The target was an IrrE N-terminal-like domain-containing protein from Chloroflexota, possibly a single domain of the full protein. Its site was a largely helical, alanine-rich surface bordered by loops with polar and charged residues. The binder was a 114-residue nanobody, numbered sequentially rather than by an antibody scheme.

Target sequence: MALHDKVLPEDRVVASELTEALRGALVQDTLPCAAAFRLAEERNLPPLAVGQAADALEIRLSACQLGLFGYPGHAKGWATVAERPVSPALKAALLAAAGENRRLTCSQLWELAAQWEVPRLQLGHVADQLGIKIEGCQLGAF

Starting nanobody: QVQLQESGGGLVQAGGSLRLSCAASGSDVSDYPMGWYRQAPGKQREFVAISGVDDTLYAGSVKGRFTISRDNAKNTVYLQMNSLEPEDTAVYYCNVVDERRNYWGQGTQVTVSA

Predicted starting complex, target first:
């Protein structure tokens, strides 16, 4: 065992155990956002550490749970959400939450989705329709 | 310009009920979503309920216990709060949302004793 098998952030070296876990979690050669979060929980790692490890290994992230990235053939992942008029109540709640800045982070949207019992993908879709900038990907992708 | 005035707050024992009212003046708000938020001491203001023009949305923590309703003829929104718990203790704020601005009331205190 080489002394350098341990992970050092500045060197972009990923521990062998994490590398194997990441490669084992791939779906069609990409790491779905949900799979990255399950791996972070199982390994007691921050989600960002998993995203950084994936980046160091040149593993693409996929299936953003808010719909912003990782949907082959589409710019965004909202094709599976109903295209009929969006709930006026949901629009108003999101505008109030985003405030005058019209910005919400990924983690804020996840918390709102949980509190309002609304699917994450739907919330990402409505936020985008309202011109709310979604920032702060918990995995580091945006 | 819209002005909002909440009323109906007070002290109630756990398990009790209160009905909050929010009267809007200065403009007809019939076509705008109206809602309720609350802020407990030391906490951030949190969403409670909002009435869109034809739908509603509730926070999961109040579903089944709270009901939002409106009376457009009176330019007023209501929040019926049943099965109150000590954790519902907060200042309750009325809100009107238009595309450009949020209008907020002064708040009404709700205190739920064990």
């Amino acid at each position: 065992m080489a002394l350098h098998d341990k992970v050092l952030p500045e060197d972009r070296v990923v521990a062998s155990e994490l590398t194997e876990a990441l490669r084992g979690a791939l779906v069609q050669d990409t790491l779905p956002c949900a799979a990255a979060f399950r791996l972070a929980e199982e390994r007691n790692l921050p989600p960002l550490a998993v995203g950084q490890a994936a980046d160091a290994l040149e593993i693409r992230l996929s299936a953003c749970q808010l719909g912003l990235f990782g949907y082959p053939g589409h710019a965004k992942g909202w094709a599976t959400v109903a295209e009929r008029p969006v709930s006026p109540a949901l629009k108003a709640a999101l505008l109030a939450a985003a405030g005058e800045n019209r910005r919400l982070t990924c983690s804020q949207l996840w918390e709102l989705a949980a509190q309002w019992e609304v699917p994450r993908l739907q919330l990402g879709h409505v936020a985008d329709q309202l011109g709310i900038k979604i920032e702060g990907c918990q995995l580091g992708a945006f | 310009q819209v002005q909002l005035q909440e009323s109906g707050g007070g002290l109630v024992q756990a398990g009790g009920s209160l009905r909050l009212s929010c009267a809007a003046s200065g403009s007809d708000v019939s076509d705008y979503p109206m809602g309720w938020y609350r802020q407990a001491p030391g906490k951030q203001r949190e969403f409670v309920a909002i009435s869109g023009v034809d739908d509603t949305l509730y926070a999961g923590s109040v579903k089944g216990r709270f009901t939002i309703s409106r009376d457009n003829a009176k330019n007023t929104v209501y929040l019926q709060m049943n099965s109150l718990e000590p954790e519902d203790t907060a200042v309750y704020y009325c809100n009107v949302v238009d595309e450009r601005r949020n209008y907020w009331g002064q708040g009404t205190q709700v205190t739920v004793s064990a």

The site comprised target residues P88 to A97, Q115 and W116 in helices, and S87, G99, E100, R102 and E117 in loops. All structures and outcomes were computed, not measured. Each mutant was made from, and compared with, the best design up to that point, called the parent sequence. Changed positions always belong to the binder.

## Mutant 1

In CDR2, I was changed to K at position 50 and L to A at position 57. I50 had rested against target A89, A92 and A93, and L57 against A89, L90 and W116. The mutant was predicted to stick to the target far less well than the parent sequence. No reliable binding arrangement emerged. A charge on a nonpolar surface and the loss of leucine's bulk could each have contributed.

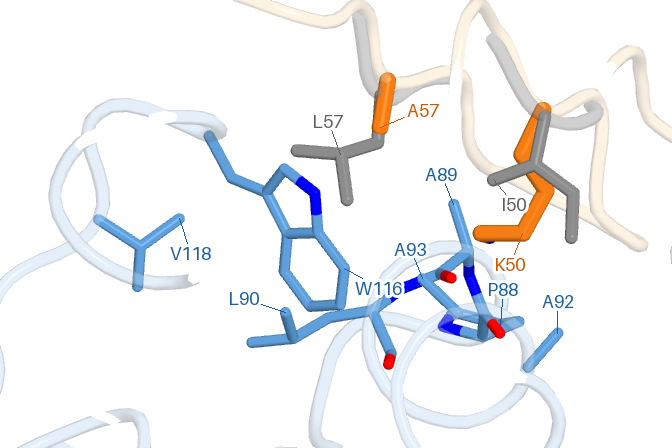
The changes at positions 50 and 57, overlaid on the parent's pose near target A89, A93 and W116, with old side chains gray, new ones orange and target residues blue. Each close-up shows one of several predicted models, with close polar atoms joined by dashes; the description keeps to bonds found in a majority of the models.

## Mutant 2

D was changed to A at position 54 in CDR2, where aspartate had grazed target P88. The prediction was a worse binder. Alanine made no stable contact, and binder V53 lost its packing on P88, suggesting that position 54 helped hold the loop against the proline.

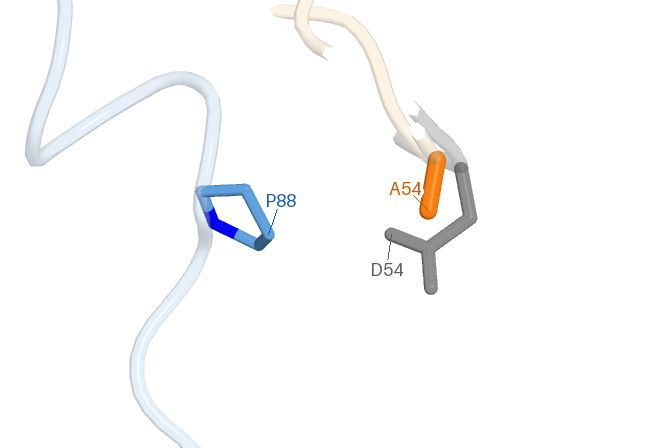
D to A at position 54, beside target P88.

## Mutant 3

I was changed to T at position 50, which had covered target A89, A92 and A93. This change was predicted to roughly preserve affinity, and the parent sequence was retained. The smaller threonine reached only A89, while binder Y37 replaced N102 against target A96. Its branched shape, resembling isoleucine's, may explain the tolerance.

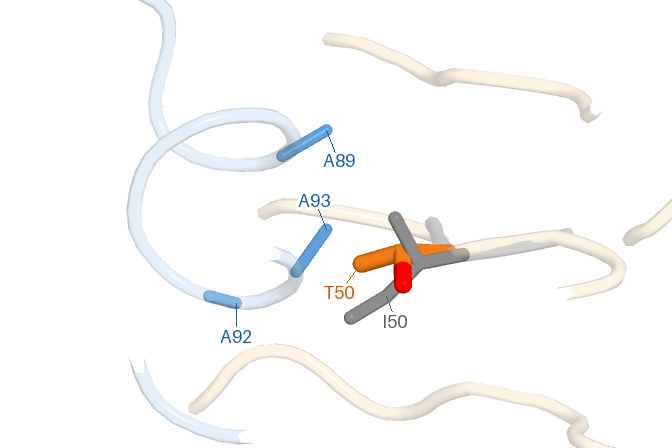
I to T at position 50, with target A89, A92 and A93.

## Mutant 4

CDR2 received I to L at position 50, V to F at position 53 and D to L at position 55. I50 had covered the target's alanines and V53 had touched P88. D55 had packed along S87 to A89, hydrogen bonding to S87 and the A89 backbone. The mutant was expected to fall far short of the parent sequence in binding, and could not be placed with confidence. Leucine cannot form aspartate's side-chain hydrogen bonds, although that change was not isolated.

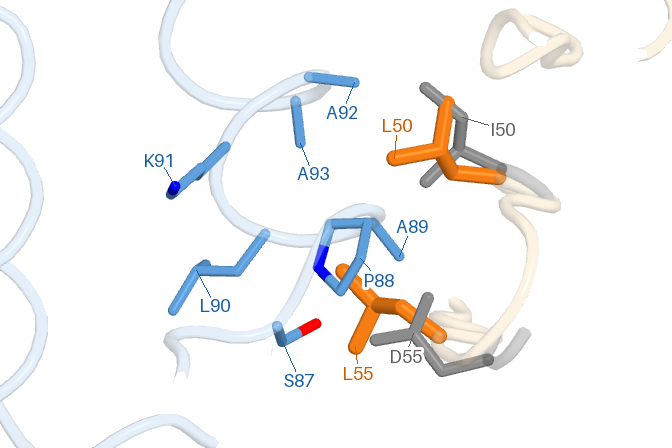
The leucines at positions 50 and 55, overlaid on the parent's pose near target S87, A89 and A93.

## Mutant 5

E was changed to Y at position 99 in CDR3, whose backbone had hydrogen bonded to target R102. The tyrosine-bearing binder was predicted to stick far less well, and its position on the target was uncertain. A backbone contact does not explain this; glutamate may have supported the loop's shape or complemented the arginine's charge.

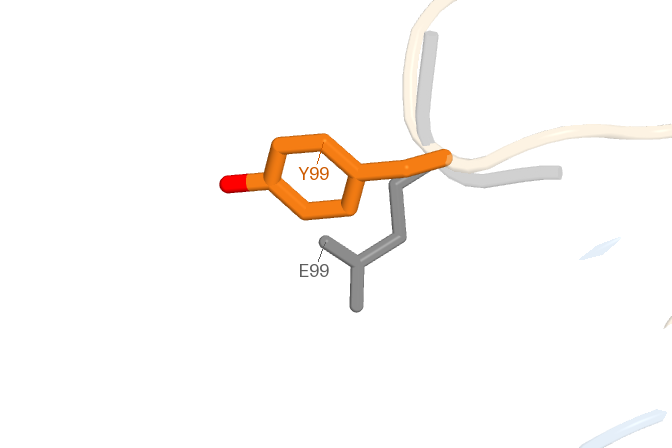
E to Y at position 99, with no target residue close enough to draw.

## Mutant 6

G was changed to S at position 52 in CDR2, which had only brushed target P88 and A89. The prediction was a better binder, and it became the parent sequence. Serine packed against both residues, and binder N102 gained a hydrogen bond to the target's A96 backbone, although V53 left target P88 and V97 left target A92. The small side chain probably filled a gap at the start of the helix.

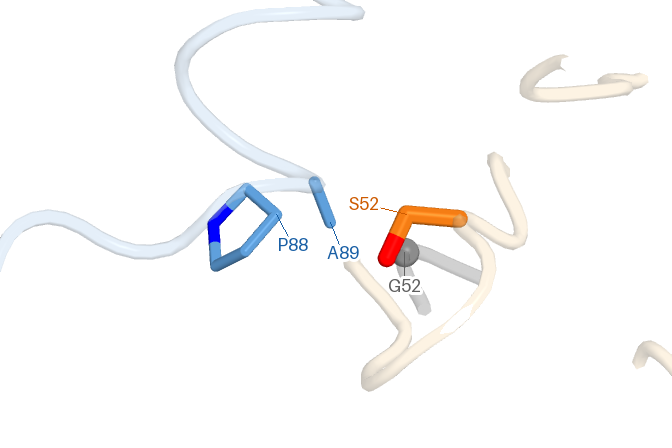
G to S at position 52, with target P88 and A89.

## Mutant 7

A was changed to P at position 59 in CDR2, which had lightly touched target Q115. This change was predicted to reduce affinity. Proline merely grazed Q115 and W116. Binder Y37 and V97 gained packing, but N102 lost its hydrogen bond to target A96. The rigid ring may have shifted how the nanobody sat.

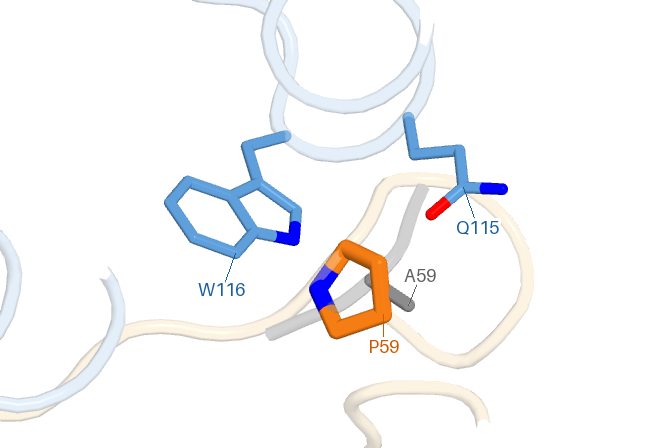
A to P at position 59, with target Q115 and W116.

## Mutant 8

The changes were D to G at position 55, Y to F at position 58 and N to F at position 102. D55 had hydrogen bonded to target S87 and A89, Y58 had skimmed Q115 and W116, and N102 had both packed on and hydrogen bonded to A96. The mutant was expected to bind far more weakly than the parent sequence. No dependable complex was obtained, plausibly because polar anchors were removed from both CDR2 and CDR3.

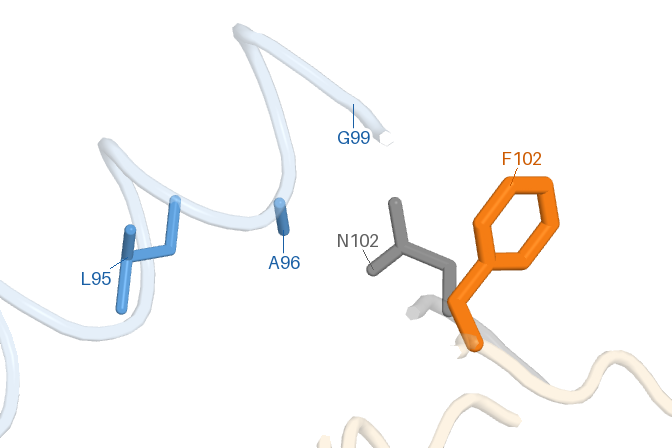
N to F at position 102, overlaid on the parent's pose near target L95, A96 and G99.

## Mutant 9

L was changed to F at position 57 and R to G at position 101. L57 had nestled against target A89, L90 and W116, while R101 in CDR3 had formed a salt bridge with target E100. This binder was predicted to stick far less well and had no well-defined placement. Glycine could not keep the salt bridge, and the aromatic ring may have fitted poorly.

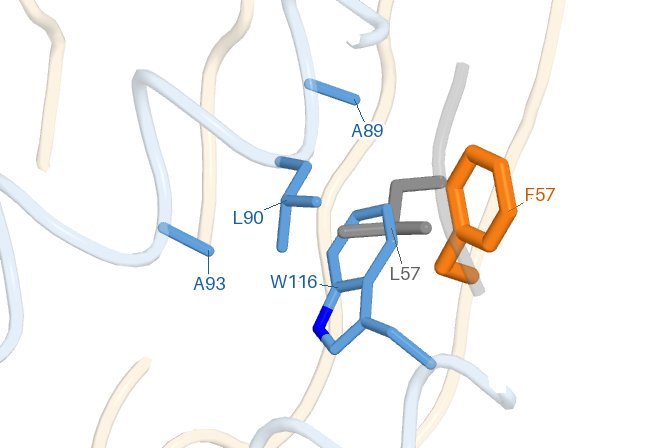
L to F at position 57, with target A89, L90 and W116.

## Mutant 10

L was changed to F at position 57 alone, again replacing the contact with target A89, L90 and W116. The prediction was a much worse binder, with no trustworthy arrangement on the target. Phenylalanine was therefore sufficient for a large predicted loss, suggesting that this patch required a particular shape as well as hydrophobicity.

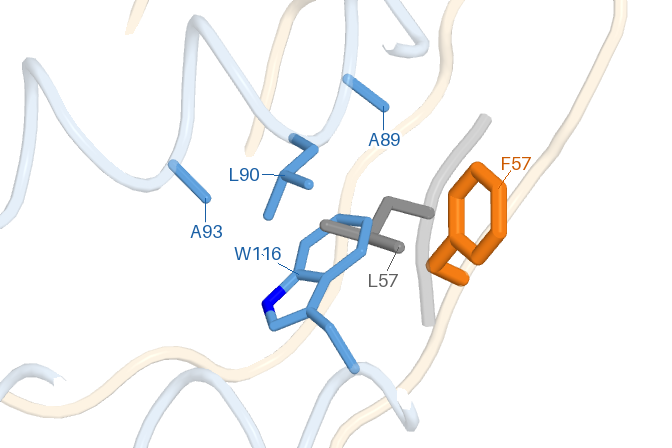
The single L to F change at position 57, with target A89, L90 and W116.

## Mutant 11

CDR2 received D to E at position 54, T to A at position 56 and A to L at position 59. The old residues had made only glancing contact with target P88, A89 and Q115, respectively. The combination was predicted to enhance affinity and was carried forward. E54 now packed against P88 and L59 against Q115, while A56 remained marginal. Longer side chains probably closed gaps at the rim, though no single change could be credited.

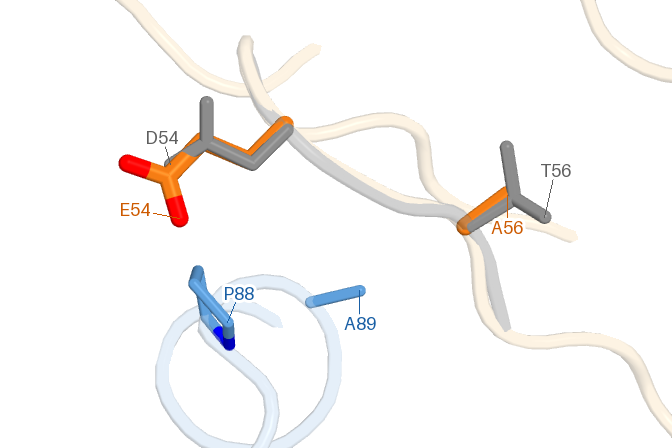
D to E at position 54 and T to A at position 56, with target P88 and A89.

## Mutant 12

In CDR3, N was changed to L at position 95 and R to E at position 100. N95 had lacked a stable target contact, and R100 had grazed target E100 and R102. The mutant was expected to surpass the parent sequence in binding, and replaced it. Binder L95 just reached target A96, and binder E100 stayed peripheral. These faint contacts did not explain the gain, though relief of repulsion from target R102 was one possibility.

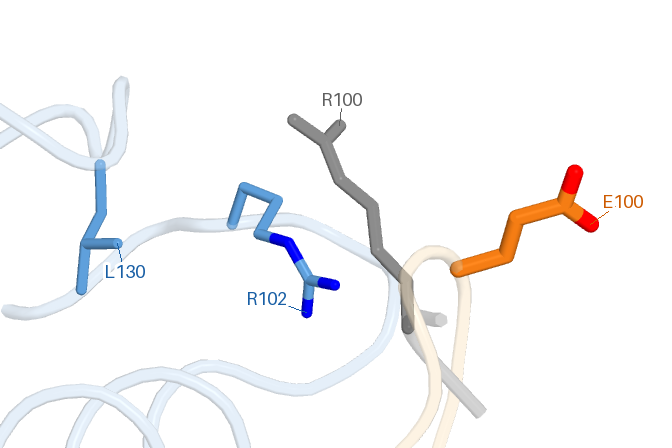
R to E at position 100, with target R102 and L130.

## Mutant 13

CDR3 received L to S at position 95, V to I at position 97 and N to L at position 102. All the old residues had met target A96: L95 faintly, V97 by packing, and N102 by packing and a hydrogen bond. This binder was predicted to stick far less well. S95 lost contact, I97 only brushed target A92, and L102 kept the packing without the hydrogen bond. Binder R101 also lost its salt bridge, suggesting that the loop had loosened as a whole.

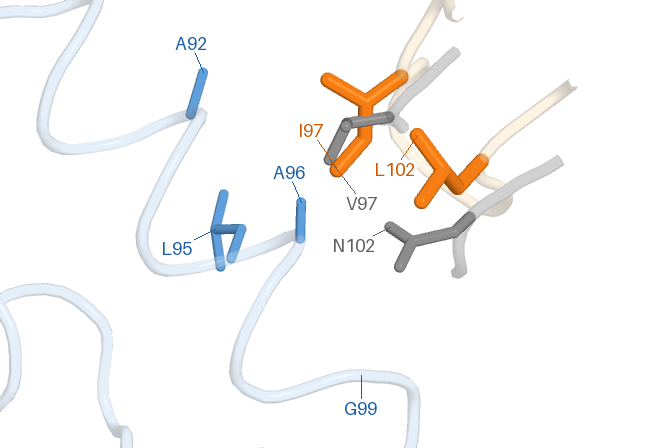
V to I at position 97 and N to L at position 102, with target A92, L95 and A96.

## Mutant 14

The changes were E to K at position 54, L to V at position 95 and N to L at position 102. E54 had leaned on target P88, L95 had grazed A96, and N102 had hydrogen bonded to A96. The prediction was a worse binder. K54 and V95 made no lasting contact, and L102 again packed without a hydrogen bond. Binder V97 gained target A92, but S52, D55 and R101 each lost packing, so the cost was probably spread over both loops.

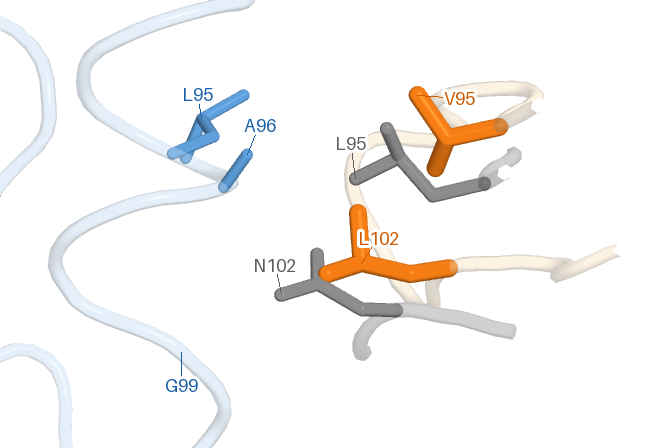
L to V at position 95 and N to L at position 102, with target L95, A96 and G99.

## Mutant 15

I was changed to A at position 50 and L to Y at position 57, residues that together had covered target A89, L90, A92, A93 and W116. The pair was predicted to reduce affinity sharply, and no convincing complex formed in the model. Shrinking one side chain and enlarging the other probably spoiled the fit to the helix.

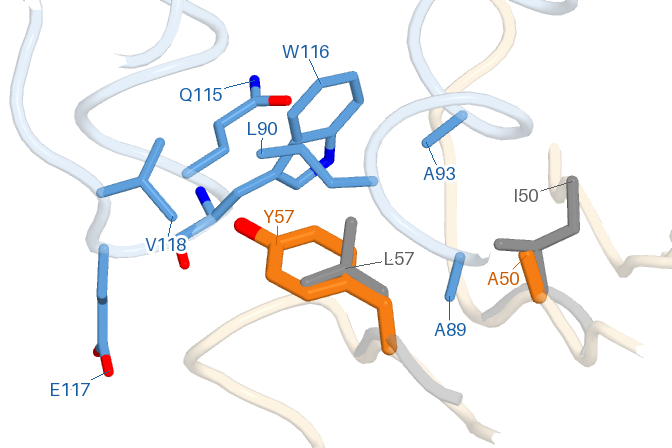
The changes at positions 50 and 57, overlaid on the parent's pose near target A89, A93 and W116.

## Mutant 16

The changes were I to Y at position 50, D to V at position 55 and E to Q at position 100. I50 had covered the target's alanines, D55 had hydrogen bonded to S87 and A89, and binder E100 had skimmed target E100 and R102. The mutant was expected to fall far short of the parent sequence in binding, and its placement was unresolved. Crowding by tyrosine and loss of aspartate's hydrogen bonds were both plausible causes.

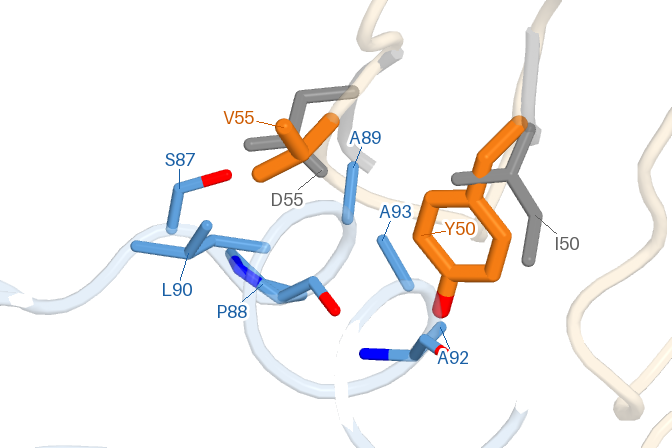
The changes at positions 50 and 55, overlaid on the parent's pose near target S87, A89 and A92.

## Mutant 17

A was changed to V at position 56, which had grazed target A89, and L to Y at position 57, which had packed against A89, L90 and W116. This binder was predicted to stick far less well. V56 stayed marginal, while Y57 kept leucine's partners and hydrogen bonded to the W116 backbone. Binder Y37 also gained a hydrogen bond to the target's A93 backbone. The contacts did not explain the loss, which nonetheless matched the other aromatic replacements at position 57.

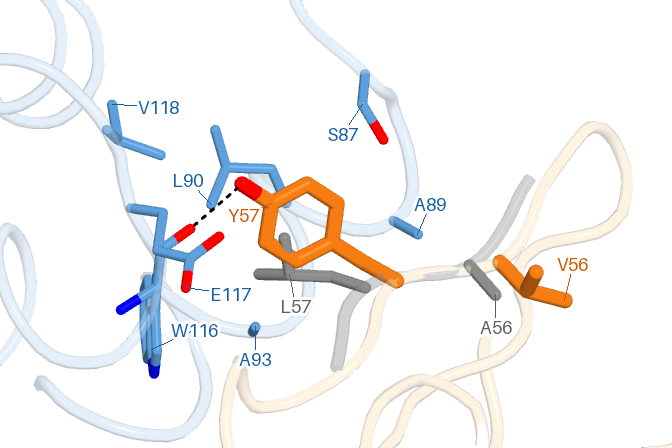
A to V at position 56 and L to Y at position 57, with target A89, L90 and W116.

## Final design and target preferences

Mutant 12 was the best overall, with a confidently modelled interface and predicted binding far better than that of the starting nanobody. It carried S52, E54, A56, L59, L95 and E100.

Final sequence: QVQLQESGGGLVQAGGSLRLSCAASGSDVSDYPMGWYRQAPGKQREFVAISSVEDALYLGSVKGRFTISRDNAKNTVYLQMNSLEPEDTAVYYCLVVDEERNYWGQGTQVTVSA

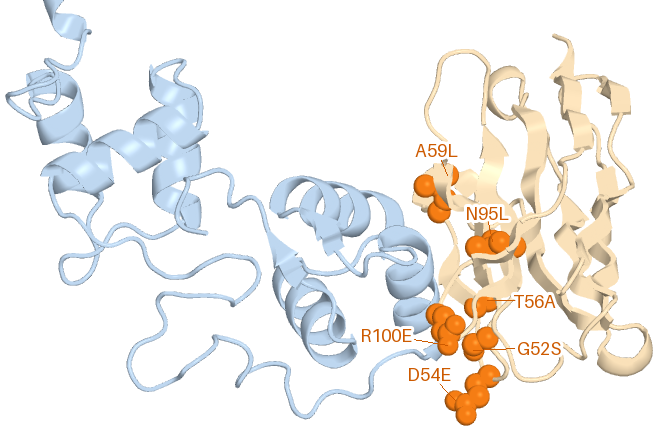
The final complex, with the target pale blue, the binder pale orange and side chains differing from the start as orange spheres.

The predictions favored a close-fitting nonpolar center, with binder P33, F47, I50 and L57 covering the target's alanines, L90 and W116. Position 50 tolerated threonine, whereas every replacement of L57 accompanied a large predicted loss.

Polar anchors surrounded this center: binder D55 at target S87 and A89, N102 at the A96 backbone, R101 at E100, and the E99 backbone at R102. Framework G60 and K63 held target Q115 and E117. At the rim, the predictions favored a small serine at position 52 and, as part of a combination, the longer E54 and L59.

They disfavored aromatic residues at position 57, tyrosine at 99, alanine at 54 and proline at 59. Nonpolar replacements of D55 or N102 also fared poorly, although these were tested only alongside other changes.